The target was bacterial NADH-quinone oxidoreductase subunit C.

Target sequence: MEPSEIFARLEKQFAAKVSDFKGDVQEPYFSVDAEAILEICRFLRDDAELKFEVLSDQTAVDWPKEEKIQVVYHLYSYAHRHQIVLKVDLPRDNPTIATAEGIWKVANWFEREIFDLFGVIFEGHSDLRRIMLPEDWVGYPLRKDYVEQEEYDGISTQRAPLVDKLMR

Starting minibinder: HKSKKDEKEEKKKLLEKDLKTVQEEYEKVEKHYDVFLEMRKESKKKNASKAVKQAIKRAIIYALWDLDIYIEQMEALKELLS

All structures and outcomes here come from computational predictions of the interface, not from measurements.

The first variant, H32→Y + D34→K + L64→M + Q73→H, ranked about level with the starting design, which remained the reference, the best design so far and the base for further mutations. Positions 32 and 34, on the binder's first helix, had no steady target contact before or after. On its second helix, M64 lay against target W109 as leucine had, and H73 reproduced glutamine's packing against target V54 and Y78, along with the hydrogen bond to Y78.

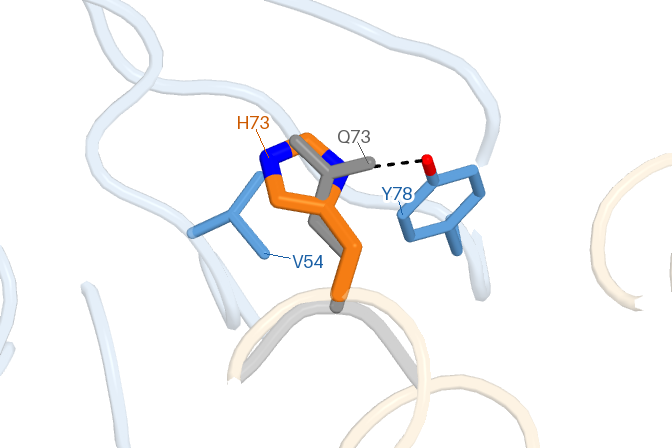
Q73→H beside target V54 and Y78, with the old side chain in gray, the new one in orange and target residues in blue. Throughout, dashed lines are the polar contacts of just the one model drawn; only those that persist from model to model count as bonds in the text.

R58→I + W65→M + Q73→H + A76→V, all on the second helix, was predicted to strengthen binding. R58 had hydrogen-bonded to the backbone of target M132 but sat near the target's positively charged K165. Isoleucine packed against M132 instead, plausibly relieving repulsion. M65 kept tryptophan's contacts with target W109 and F110 while giving up E113 and M132, and V76 reached target V54 as well as E53.

Nearby, binder Q54 and Y62 gained hydrogen bonds to the target's M132 backbone and E113, respectively, although binder E72 lost some packing. No single mutation could take the credit, and all four were carried into the new reference.

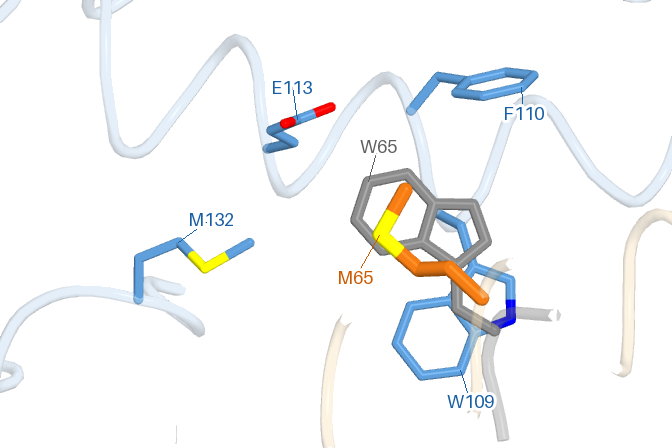
W65→M with target W109, F110, E113 and M132.

Predicted affinity decreased with L14→Y + A51→E + I58→W + Y62→N. W58 still lay against target M132 and added a backbone hydrogen bond, but the short N62 only grazed target E113 and M132, losing tyrosine's hydrogen bond to E113. On the first helix, Y14 hardly reached target R81, where leucine had packed. These losses probably outweighed the new bond.

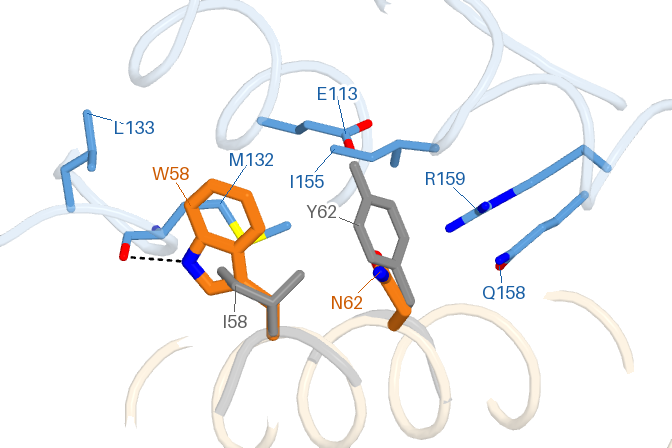
I58→W + Y62→N near target E113, M132 and L133, with the old binder laid onto the new pose.

D18→E + D68→S + L77→H + L80→F ranked far lower, and no reliable bound structure emerged. In the reference, binder D18 formed a salt bridge with target R81, D68 hydrogen-bonded to target W109, and both leucines rested against target Y78. Disturbing these together may have been too much, though the cause could not be isolated.

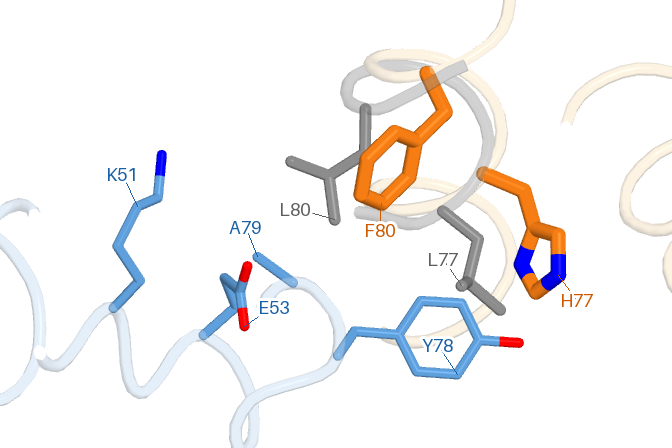
L80→F + L77→H with target K51, E53, Y78 and A79.

D18→V + I61→F + Y62→M + M65→V was predicted to bind much worse. Nonpolar side chains at 18 and 62 removed the salt bridge to target R81 and the hydrogen bond to target E113, while the shorter V65 no longer reached target F110. F61 added contact with target W109, but the binder shifted, and its L15 and L64 came away from target Y78 and W109, respectively.

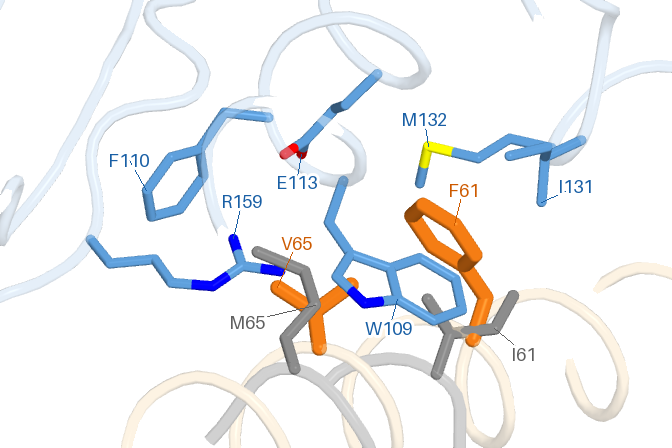
I61→F + M65→V among target W109, F110, I131 and M132.

With K11→L + I61→V + I69→V + V76→A, predicted affinity was essentially unchanged, and the reference stayed. L11 packed against target R81, whereas lysine had only brushed A79. Though smaller than isoleucine, V61 still met target I131 and M132, and V69 still met V106 and F110. A76 lost target V54, while binder M65 picked up E113. Small gains and losses may have cancelled.

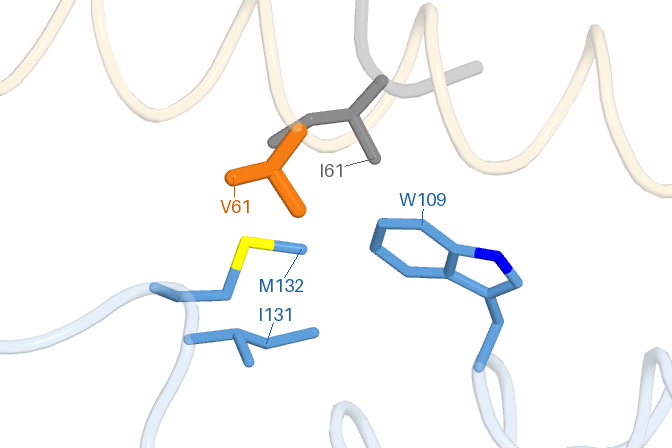
I61→V beside target W109, I131 and M132.

L14→M + I58→L + L64→M + M65→L was predicted to weaken binding. Each new side chain kept its target partners: R81 for position 14, M132 for 58, W109 for 64, and W109 and F110 for 65. The only contact lost was between the unchanged binder I61 and target M132. That explained little, though side-chain shape may have mattered even among similarly hydrophobic residues.

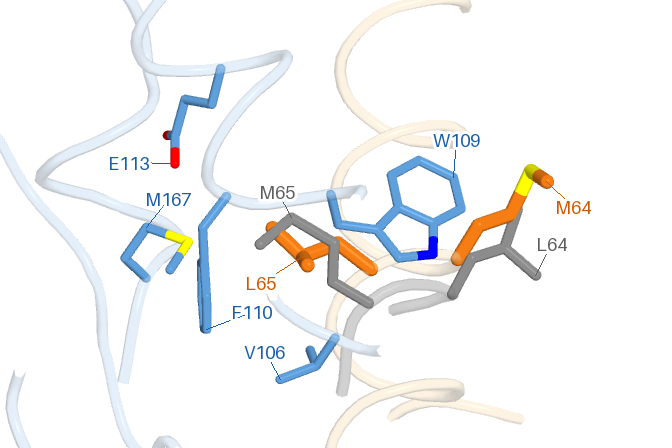
M65→L + L64→M near target V106, W109 and F110.

For L14→Y + L64→M + E72→I + L77→Y, predicted affinity fell sharply. Binder E72 had hydrogen-bonded to the backbone of target K105 and V106, where isoleucine could offer only packing. Y77 gained a hydrogen bond to target Y78, but the binder moved and its H73 lost hold of that same tyrosine. M64 also left target W109, and Y14 scarcely met target R81.

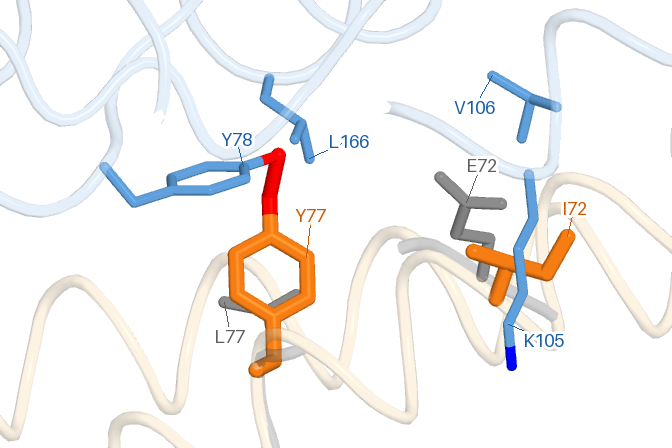
E72→I + L77→Y near target Y78, K105 and V106, with the old binder superimposed on the new pose.

The variant L14→E + D18→E + D68→F + E72→V ranked far below the reference and could not be placed confidently on the target. Phenylalanine and valine side chains cannot make the hydrogen bonds that D68 and E72 had formed with target W109 and the K105 and V106 backbone. That was a plausible cause, although the binder residues facing target R81 had changed too.

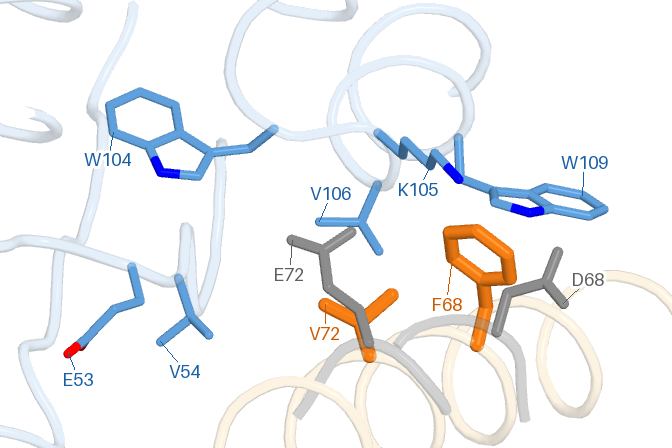
D68→F + E72→V near target K105, V106 and W109, with the variant laid onto the reference pose.

L15→F + I58→V + E72→A + L77→N was predicted to weaken binding greatly, leaving the bound arrangement uncertain. Alanine removed the carboxylate that had engaged the target backbone at K105 and V106. Around target Y78, one leucine became bulkier and another polar, while the side chain facing target M132 shrank. Any of these could have contributed.

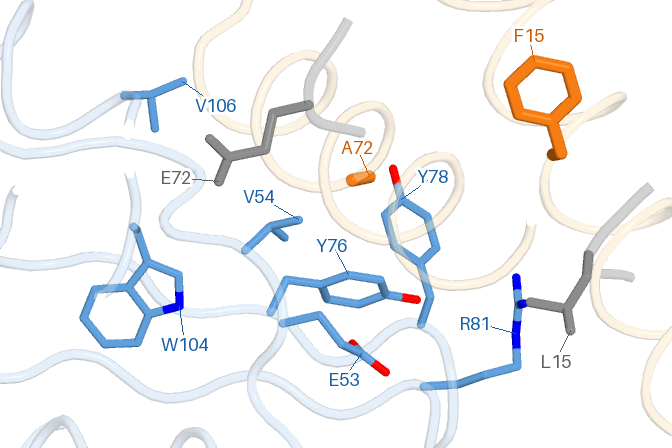
E72→A + L15→F near target Y78, R81, W104 and V106, overlaid on the reference pose.

L15→Y + A51→V + L64→M + E72→D made little difference to the ranking and was not kept. The shorter D72 stayed against target V106 but lost glutamate's backbone hydrogen bonds, so those bonds appeared dispensable, at least with an acidic residue still there. Y15 only skimmed target Y78, where leucine had packed, V51 brushed target L162, and M64 held on to W109.

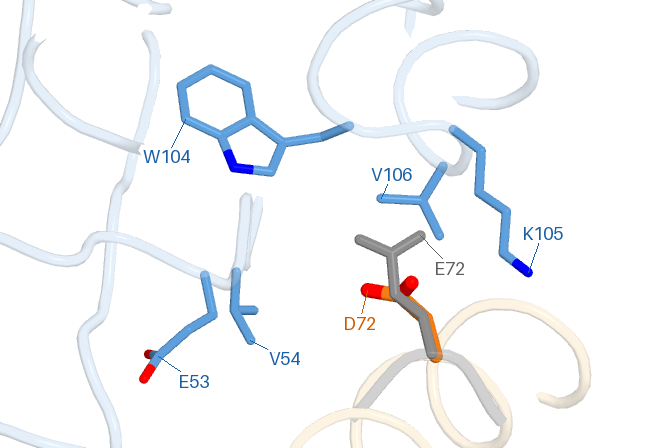
E72→D beside target W104, K105 and V106.

A51→V + D68→M + E72→D + L77→R was predicted to bind far worse, with no dependable model of the complex. Since V51 and D72 had just been tolerated, suspicion fell on the other mutations. M68 removed the carboxylate that had hydrogen-bonded to target W109, and R77 put a long, charged side chain where leucine had met the ring of target Y78.

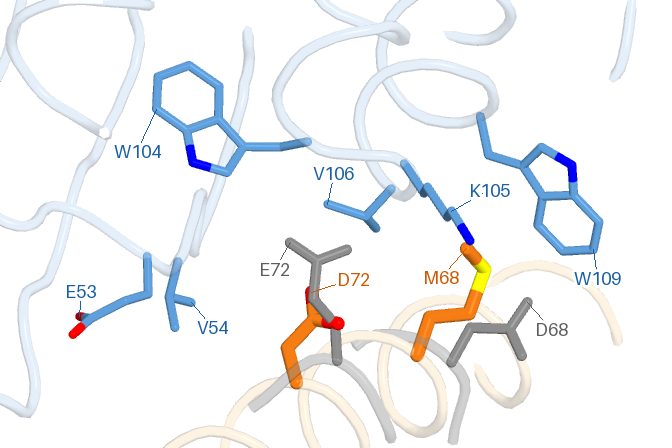
E72→D + D68→M with target W104, K105, V106 and W109.

A large decrease in predicted affinity followed Q54→L + I61→Y + Y62→I + H73→L. The binder's placement was too uncertain to read new contacts. In the reference, Q54, Y62 and H73 had hydrogen-bonded to the target's M132 backbone, E113 and Y78, respectively, and their nonpolar replacements could not do so. Tyrosine at 61 may also have crowded target I131 and M132.

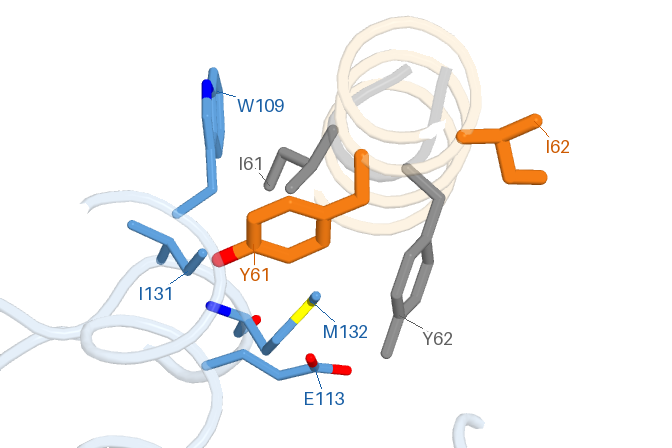
I61→Y + Y62→I with target W109, E113, I131 and M132, overlaid on the reference pose.

Predicted affinity increased with K11→L + A55→E + A63→S + L77→I, which became the reference. L11 again packed against target R81, taking a positive charge away from that arginine's neighbourhood. E55 reached target L162, where alanine had made no steady contact, and S63 stayed off the interface. I77 kept leucine's contact with target Y78, which binder V76 now joined. The added packing probably helped, but L11 had also appeared in a neutral variant, so the gain could be assigned only to the set.

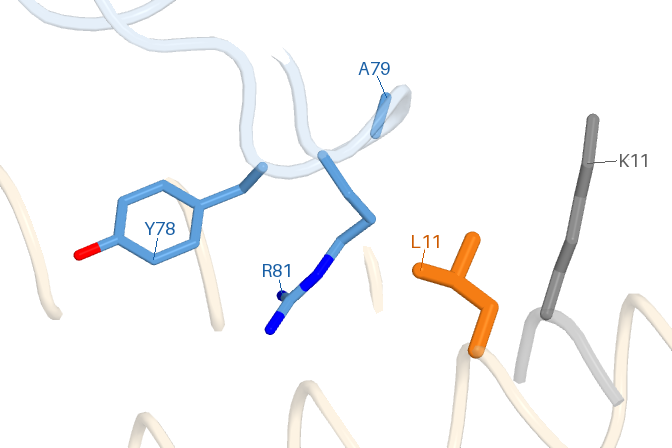
K11→L beside target Y78, A79 and R81.

L14→Q + V22→P + D68→E + I77→V ranked much lower than this reference. E68 still touched target W109 but lost the hydrogen bond, suggesting that aspartate's length mattered beyond its charge. Q14 and V77 kept their contacts with target R81 and Y78. Position 22 remained at the fringe of the interface, but proline lacks the backbone NH that helices rely on and may have destabilized the first helix.

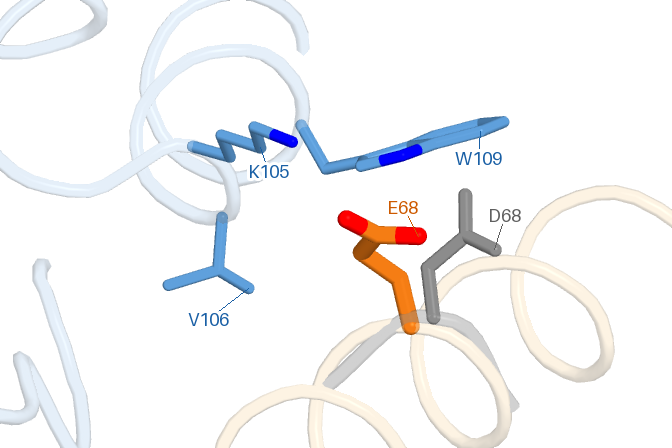
D68→E with target K105, V106 and W109.

L11→V + F36→D + K50→F + Q54→L was predicted to bind about as well as the reference and was not carried forward. V11 and D36 lost their packing against target R81 and L166, and L54 lost the hydrogen bond to the target's M132 backbone. F50 traded lysine's salt bridge with target D153 for contacts with P134, W137 and Y152. That ring-rich patch suits phenylalanine and may have offset the losses.

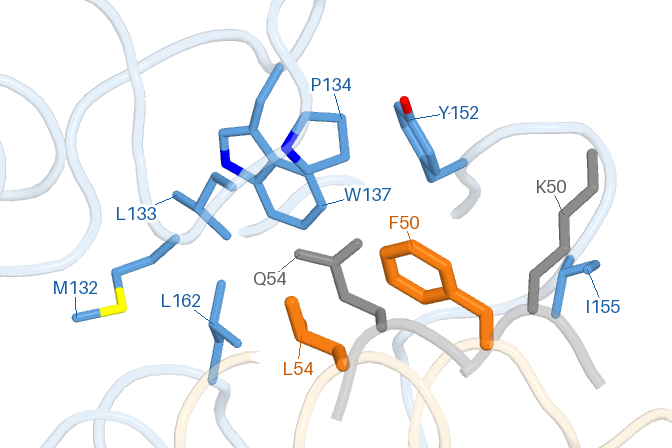
K50→F + Q54→L among target M132, P134, W137 and Y152.

L11→D + V29→Y + K50→L + L80→Y lowered predicted affinity. D11 made no steady contact, despite a charge complementary to target R81, and position 29 stayed clear of the target. L50 kept target I155 but lost the D153 salt bridge without reaching the patch phenylalanine had found. Y80 retained target Y78 and A79 and added a hydrogen bond to E53, apparently too little to compensate.

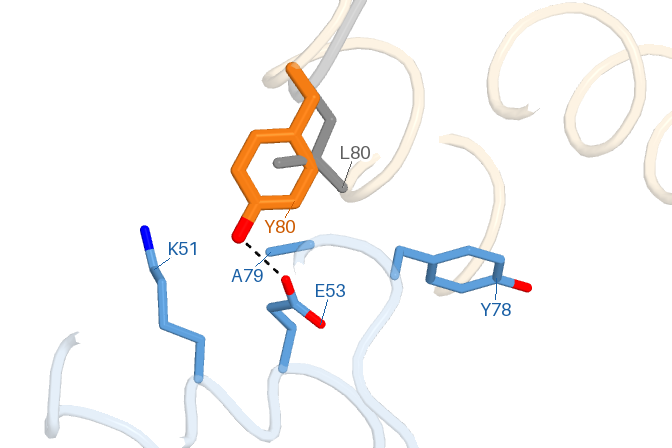
L80→Y with target K51, E53, Y78 and A79.

The best design overall carried K11→L + A55→E + R58→I + A63→S + W65→M + Q73→H + A76→V + L77→I. It ranked higher than the start, and its interface was predicted with confidence.

Final sequence: HKSKKDEKEELKKLLEKDLKTVQEEYEKVEKHYDVFLEMRKESKKKNASKAVKQEIKIAIIYSLMDLDIYIEHMEVIKELLS

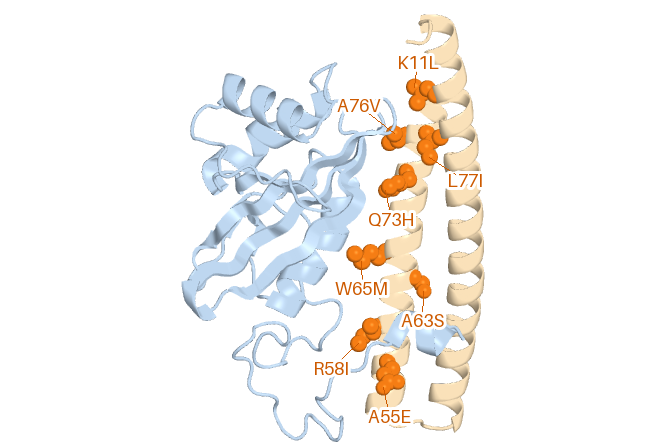
The final complex, with the target in pale blue, the binder in pale orange and side chains that differ from the start as orange spheres.

Because mutations always came in groups, the preferences at individual positions remain inferences. The predictions favored a second helix that carried most of the interface through medium-sized hydrophobic side chains: I58 and I61 against target M132, L64 and M65 against W109, and I69 against V106 and F110. Target Y78 was another hub, surrounded by binder L15, V76, I77 and L80, while binder L11 and L14 covered target R81. At the other end, binder E55 and F36 met target L162 and L166.

The predictions also favored well-placed polar groups among those hydrophobic contacts. These were aspartate at 18 for target R81, tyrosine at 62 for E113, aspartate at 68 for W109, an acidic residue at 72 beside V106, and histidine or glutamine at 73 for Y78. There appeared to be more freedom at 61 and 69, where valine was tolerated, and at 50, where lysine and phenylalanine each found partners.

The changes to avoid, by these predictions, were replacing binder D18, Y62 or D68, making 72 nonpolar, putting a polar or aromatic residue at 77, and introducing proline mid-helix. Every variant containing one of these ranked lower, even when it gained a contact elsewhere.